A phenylalanine in a loop of PndC, a post-segregation killing protein from Enterobacteriaceae, was the landmark of this site. The starting nanobody met it with framework aromatics, while its CDRs covered the neighbouring mix of polar and hydrophobic side chains. The structures were computed rather than measured, as was every gain, loss or tie in binding.

The target sequence: MTVSSTISVFCRDGVFRTVYCHLHGEPTWNGRILHTNYATGQLAEALVEHGDIRCLGPRCDKSAGHTLQNPVDGVTAYYGRDSGFRMDSEAREYRSFMEAIATESTEEVRFH

The starting nanobody: EVQLVESGGGLVQAGGSLRLSCVASGIIIGDHPMAWYRQPPGNERDWVATILRKRLNYADSVKGRFTVSRDNAKNTLYLQMNSLEPEDTATYYCWDFDAVIWGQGTLVTVSS

Predicted starting complex, target first:
Amino acid sequence: MTVSSTISVFCRDGVFRTVYCHLHGEPTWNGRILHTNYATGQLAEALVEHGDIRCLGPRCDKSAGHTLQNPVDGVTAYYGRDSGFRMDSEAREYRSFMEAIATESTEEVRFH
Amino acid sequence: EVQLVESGGGLVQAGGSLRLSCVASGIIIGDHPMAWYRQPPGNERDWVATILRKRLNYADSVKGRFTVSRDNAKNTLYLQMNSLEPEDTATYYCWDFDAVIWGQGTLVTVSS
């Protein structure tokens, strides 16, 4: 059974941007990656910039050859950016964390 | 061993309805992000609809006419197609973003 989570980032423009993280979404595992690699507001905003996440990794910039079919170790896999197919997977914007939880209906890993 | 098998395609007159099925074997689809795509004759594969947990997204051309649903007890993804138009003629494919596999496709022909 896959454990999934939601990552919500309070961005500088005053909104929460929320993405889904499906594979390896265990809160303690993802929490450690987030705190180690995405600890500043700028890094957290970059993480959610590409939308919903299949698998969270320490780096989020796209490496050459990185796809869902052939993921590069340590690189975050995004459903939209890395699929090679059109898909609406953009981050969702909310005015409050409670609105994000109510709408996303999953276990949350919150940033900021 | 892992397969997605689409069925339910056929010839239908404009204005008609069809329900496509995508039965998974060798995996449990659970809450996997999944999508329907279609390939019109002589064209590229186009996105139709996505299910991502509880969120459903549709291409503008099918919104209001097509509905995606999932029955986990049957390990099956569905596409209900209403008010079919000749431009809906295509081979329809089921895609699983987590298993990273396609189905073999089912042909839908809509005659005027």
């Amino acid at each position: 059974m896959t454990v999934s989570s939601t990552i919500s980032v309070f961005c500088r423009d005053g909104v929460f941007r929320t993405v889904y993280c499906h594979l390896h979404g265990e809160p303690t595992w993802n929490g450690r990656i987030l705190h180690t690699n995405y600890a500043t507001g700028q890094l957290a905003e970059a993480l959610v910039e590409h939308g919903d996440i299949r698998c969270l990794g320490p780096r989020c910039d796209k490496s050459a050859g990185h796809t869902l079919q052939n993921p590069v170790d340590g690189v975050t896999a995004y459903y939209g950016r890395d699929s090679g197919f059109r898909m609406d997977s953009e981050a969702r914007e909310y005015r409050s964390f409670m609105e994000a939880i109510a709408t996303e209906s999953t276990e949350e890993v919150r940033f900021h | 061993e892992v397969q997605l098998v689409e069925s339910g395609g056929g010839l239908v007159q404009a204005g008609g309805s069809l329900r496509l099925s995508c039965v998974a074997s060798g995996i449990i689809i659970g809450d996997h992000p999944m999508a329907w795509y279609r390939q019109p004759p002589g064209n590229e594969r186009d996105w139709v609809a996505t299910i991502l947990r509880k969120r459903l997204n549709y291409a503008d051309s099918v919104k209001g006419r097509f509905t995606v649903s999932r029955d986990n007890a049957k390990n099956t993804l569905y596409l209900q197609m209403n008010s079919l138009e000749p431009e809906d003629t295509a081979t329809y494919y089921c895609w699983d973003f987590d298993a990273v596999i396609w189905g073999q496709g089912t042909l839908v022909t809509v005659s005027s």

Numbering ran sequentially along each chain, without an antibody scheme. Each variant was built on the best design so far, the baseline.

D31N, T50H and D98Y together were predicted to bind more weakly than the baseline. Originally, Asp31 in CDR1 grazed the target, Thr50 in CDR2 rested on target Met87, and Asp98 in CDR3 hydrogen-bonded to target His22 and Tyr79. The variant could not be placed reliably, so its contacts offered no explanation.

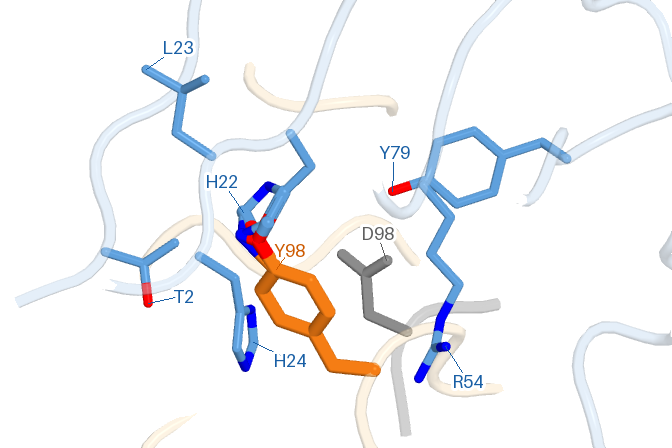
D98Y, with the old side chain gray, the new one orange, and target residues including His22, Arg54 and Tyr79 blue. The close-ups each come from a single predicted structure, whose polar contacts are dashed; the text counts only contacts that most of the models share.

The thing to know about T50Y was that it left the modelled interaction about the same. Tyrosine lay against target Met87 as threonine had, while binder Asp98 stopped packing against target Tyr79. The larger ring apparently fitted but found no new partner, and it was not kept.

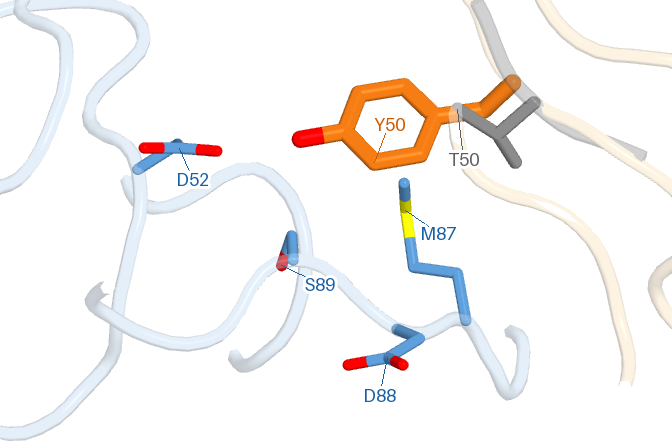
T50Y beside target Asp52, Met87, Asp88 and Ser89.

D31F, L52Y and W95G made a worse predicted binder, with no dependable binding geometry. Leu52 in CDR2 had sat against target Asp52 and Met87, and Trp95 in CDR3 against target Gln69. Adding two rings while removing another could have upset the fit in several places.

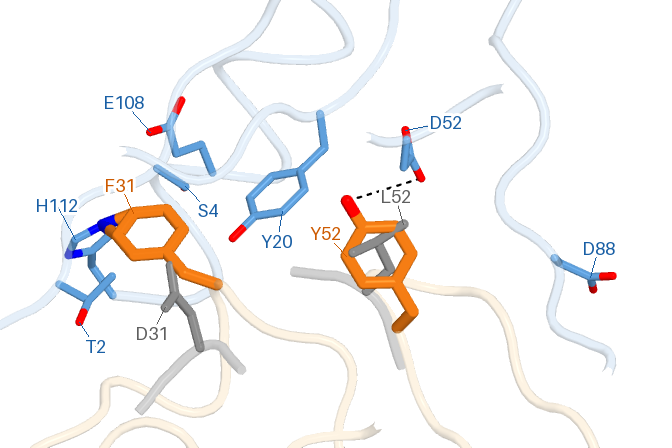
L52Y and D31F with target residues including Ser4, Tyr20 and Asp52.

With N57F, F97L and D98E, predicted affinity fell below the baseline. Asn57 in CDR2 had touched target Asp88, and Phe97 in CDR3 had nestled among target Tyr79, Ser83 and Met87. Losing that ring or lengthening the adjacent acid may have hurt, but the complex was too uncertain to tell.

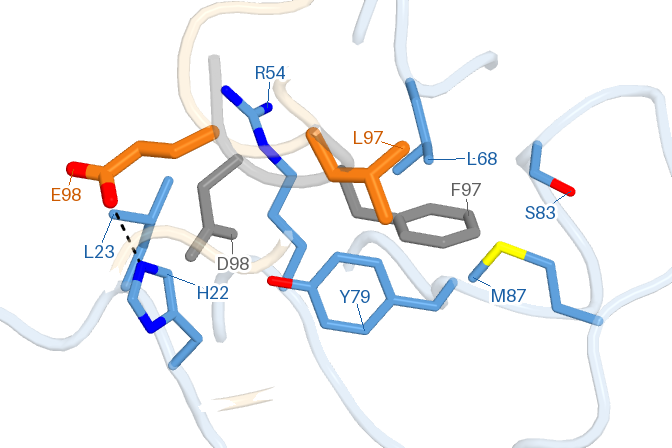
D98E and F97L with target residues including His22, Arg54, Tyr79 and Met87.

V100Y, set against the baseline, came out weaker in the prediction. Valine at this CDR3 position had leaned on target Gln69, whereas the tyrosine variant found no convincing placement. Either the bulk or the hydroxyl could have been responsible.

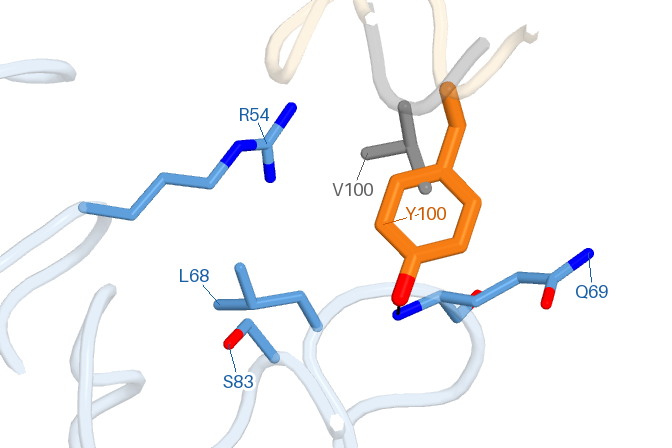
V100Y near target Arg54, Leu68, Gln69 and Ser83.

W95L with D98M left the computed interaction essentially alone. Binder Leu95 lost tryptophan's contact with target Gln69. Binder Met98 gave up the hydrogen bonds to target His22 and Tyr79, but packed against His22 and Arg54 and retained the backbone hydrogen bond to the latter. Packing may have compensated for polar bonding. The baseline stood.

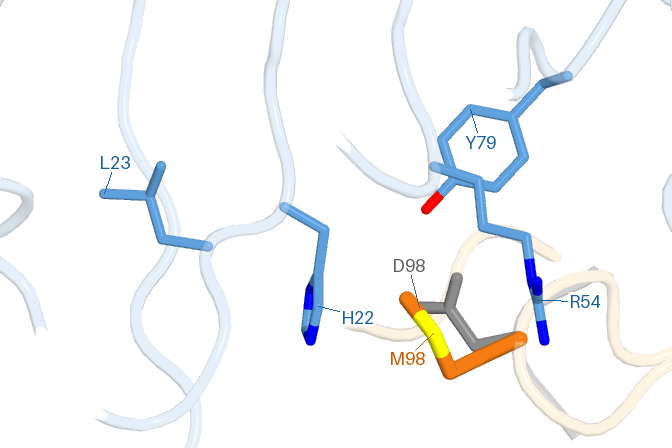
D98M among target His22, Leu23, Arg54 and Tyr79.

K54L with D98Y brought no real change in predicted binding, and neither was adopted. In CDR2, Leu54 brushed target Thr103, where lysine had lacked a steady partner. Binder Tyr98 traded aspartate's side-chain hydrogen bonds for packing against target Thr2, His22, Leu23 and Arg54, while binder Phe97 lost its backbone hydrogen bond to that arginine. Tyrosine could evidently be accommodated here, so it probably did not sink the first variant alone.

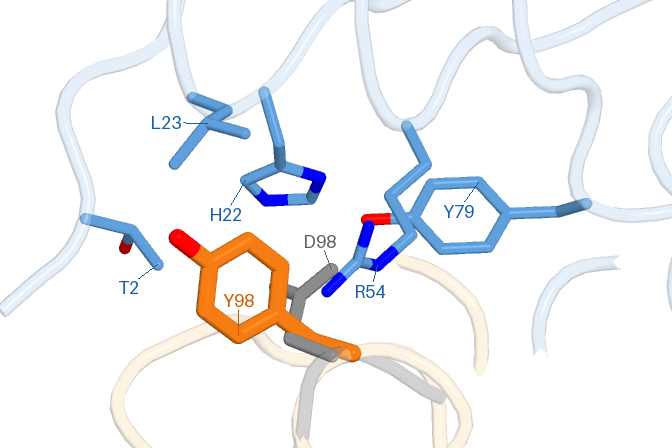
D98Y among target Thr2, His22, Leu23, Arg54 and Tyr79.

W95L by itself retained the baseline's predicted affinity. The contact with target Gln69 disappeared, as did the backbone hydrogen bond from binder Phe97 to target Arg54, suggesting that neither mattered much. It also implied that D98M had been roughly neutral. The starting design remained the baseline.

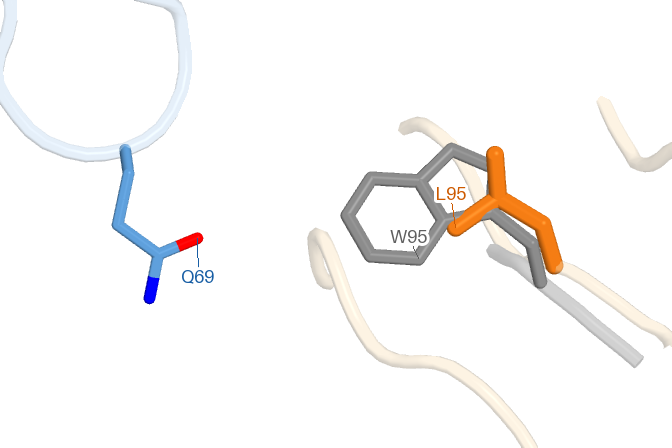
W95L beside target Gln69.

R53G, N57T and V100F together were modelled as stronger than the baseline, and all were carried forward. In CDR2, Gly53 surrendered arginine's hydrogen bond to the target Glu104 backbone and most of its contact with target Tyr20, while Thr57 stayed against target Asp88. Binder Phe100 reached target Leu68 as well as Gln69, a plausible hydrophobic gain, though no substitution was isolated. Elsewhere, binder Trp47 gained target Met87 and binder Leu52 gained target Tyr79, while binder Phe97 and Asp98 shed some contacts.

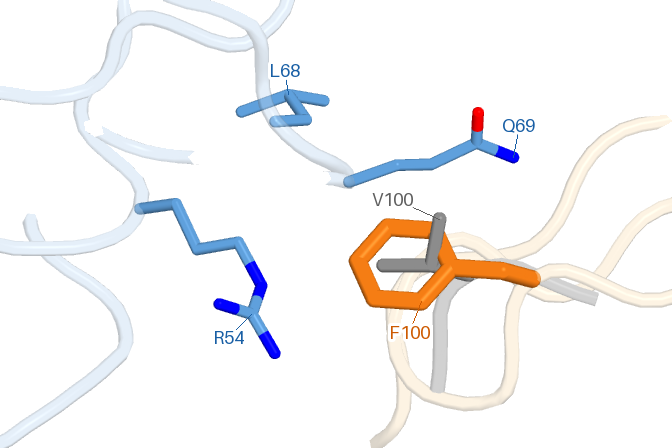
V100F with target Arg54, Leu68 and Gln69.

The point about F100Y was that it weakened the predicted interaction. Tyrosine kept target Gln69 but lost Leu68, and binder Arg55 came away from target Ser89. Tyrosine had now lost to both valine and phenylalanine, suggesting that its hydroxyl suited this partly hydrophobic patch poorly.

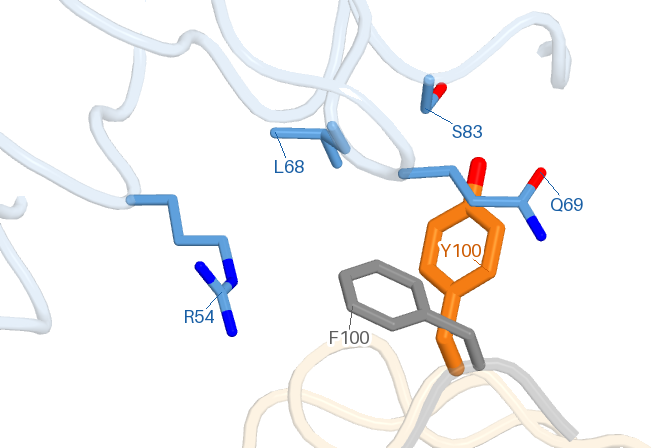
F100Y near target Arg54, Leu68, Gln69 and Ser83.

K54G gave a better predicted binder and became the baseline. Lysine had by then settled against target Ser105, whereas glycine made no lasting contact. Binder Arg55 also lost its salt bridge to target Asp88 and its contacts with Ser89 and the Glu90 backbone. These losses did not explain the gain; perhaps glycine let CDR2 turn with less strain.

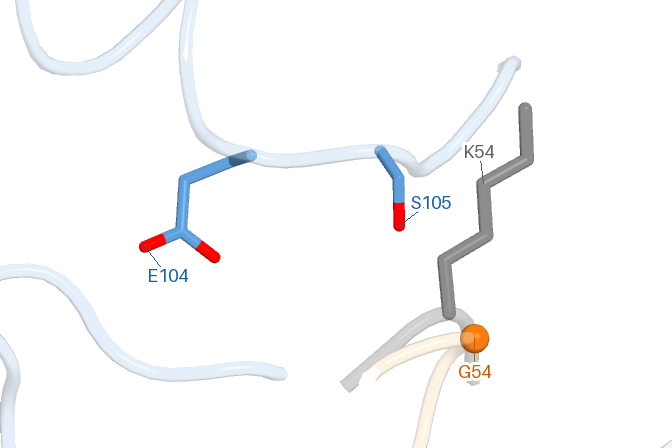
K54G beside target Glu104 and Ser105.

With L52Y alone, predicted affinity dropped far below the baseline. Leucine had fitted against target Tyr20, Asp52 and Tyr79. Tyrosine added a hydrogen bond to that aspartate and reached target Met87, but lost Tyr79. The likeliest reading was that the ring was too large to sit as leucine had.

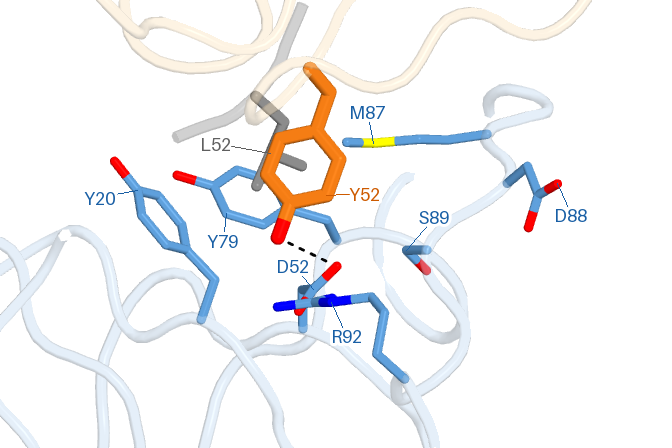
L52Y with target residues including Tyr20, Asp52, Tyr79 and Met87.

D31L, R55N and F97M were computed to be weaker than the baseline. Binder Leu31 remained peripheral. In CDR2, Asn55 exchanged arginine's salt bridge with target Asp52 for a hydrogen bond to target Glu104, also ending a close approach to the like-charged target Arg92. Binder Met97 held target Tyr79 and Met87 but lost Ser83. Either the missing salt bridge or the missing ring could have been costly.

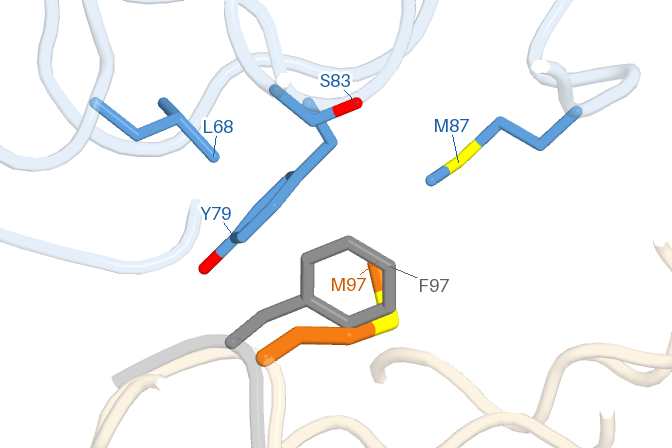
F97M among target Leu68, Tyr79, Ser83 and Met87.

The reversion T57N left the modelled interaction much as it was. Threonine's packing against target Asp88 became a hydrogen bond to that residue's backbone. Either small polar side chain seemed adequate, so N57T had probably contributed little earlier. The baseline kept threonine.

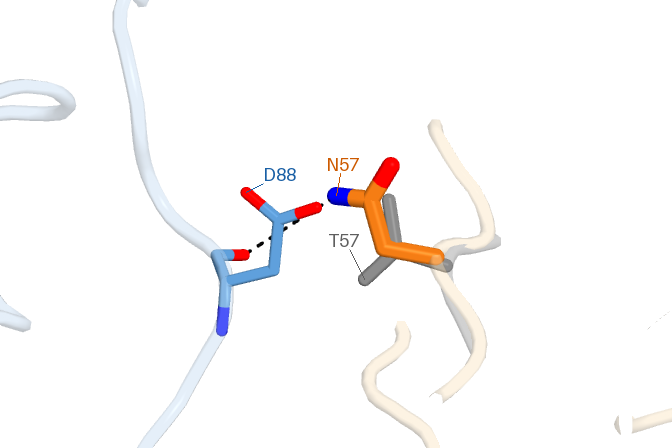
T57N beside target Asp88.

P33S with L52W made a worse binder in the prediction. In CDR1, Ser33 hydrogen-bonded to target His22 and Tyr79, where proline had only packed. Binder Trp52 kept leucine's partners, added target Met87 and Ser89, and hydrogen-bonded to target Asp52. The richer contacts did not account for the decline, though excess bulk at binder position 52 would agree with the tyrosine results.

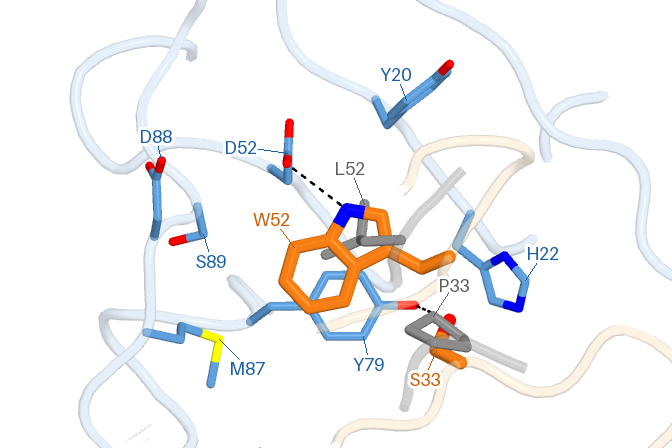
L52W and P33S with target residues including Tyr20, His22, Asp52 and Tyr79.

With H32D and P33V, predicted affinity improved over the baseline, and both were kept. In CDR1, Asp32 just reached target His22, where histidine had made no steady contact, and Val33 held target Tyr79 while releasing His22. Binder Asp31 now packed against that histidine, binder Phe97 gained target Phe85, and the binder Asp98 backbone bonded to target Arg54. Replacing the rigid proline may have let the loops settle, but the two substitutions were not separated.

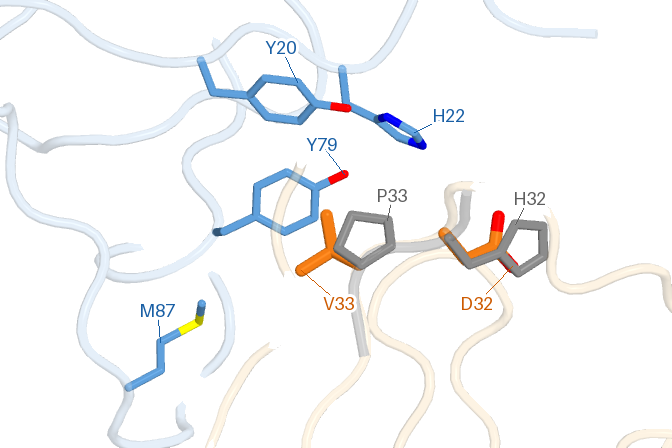
P33V and H32D with target Tyr20, His22, Tyr79 and Met87.

V33P, G53K and F100V together were predicted to be far weaker than the baseline. Binder Pro33 still met target Tyr79, and binder Lys53 gained a hydrogen bond to target Ser4 and lay against Tyr20. Binder Val100, however, kept only target Gln69, losing Arg54 and Leu68. The binder's Asp31, Trp47 and Phe97 also lost target His22, Met87 and Phe85, respectively. Packing seemed to have loosened broadly, with no single substitution shown to be the cause.

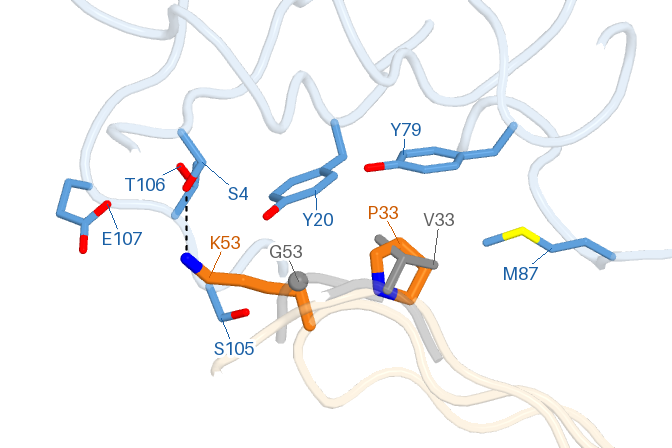
G53K and V33P with target residues including Ser4, Tyr20, Tyr79 and Met87.

The best design overall therefore carried H32D, P33V, R53G, K54G, N57T and V100F. It was predicted to bind far better than the starting nanobody, with moderate confidence in the modelled interface.

Its sequence: EVQLVESGGGLVQAGGSLRLSCVASGIIIGDDVMAWYRQPPGNERDWVATILGGRLTYADSVKGRFTVSRDNAKNTLYLQMNSLEPEDTATYYCWDFDAFIWGQGTLVTVSS

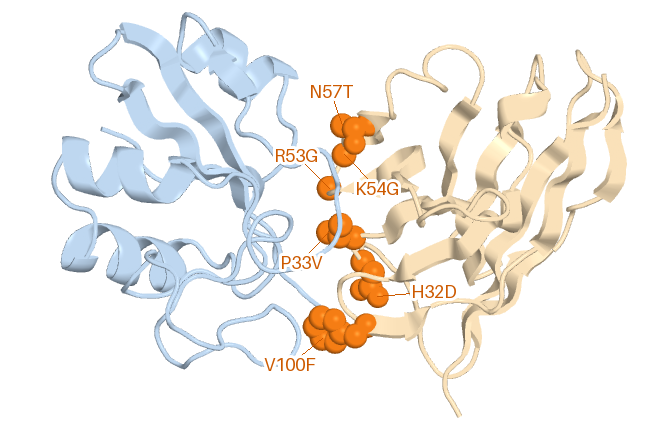
The final complex, with the target pale blue, the binder pale orange and side chains that differ from the start as orange spheres.

Taken together, the predictions favored a hydrophobic core with polar support. Binder Phe97 lay among target Tyr79, Ser83, Phe85 and Met87, and binder Phe100 covered target Arg54, Leu68 and Gln69. The framework's Tyr37, Trp47 and Trp102, never varied, held the target loop from Phe85 to Asp88. Binder Arg55 paired with target Asp52, and binder Asp98 with target His22, Arg54 and Tyr79, although methionine or tyrosine could apparently stand in for that aspartate. The binder also tolerated leucine at 95 and either threonine or asparagine at 57.

In CDR2, the predictions favored leucine at 52 followed by two glycines, with only the glycine at 54 shown to help on its own. In CDR1, they favored Asp32 and Val33 as a pair. They argued against large aromatics at binder position 52, against tyrosine at 100, and against assuming that an extra hydrogen bond would make up for a poorer fit.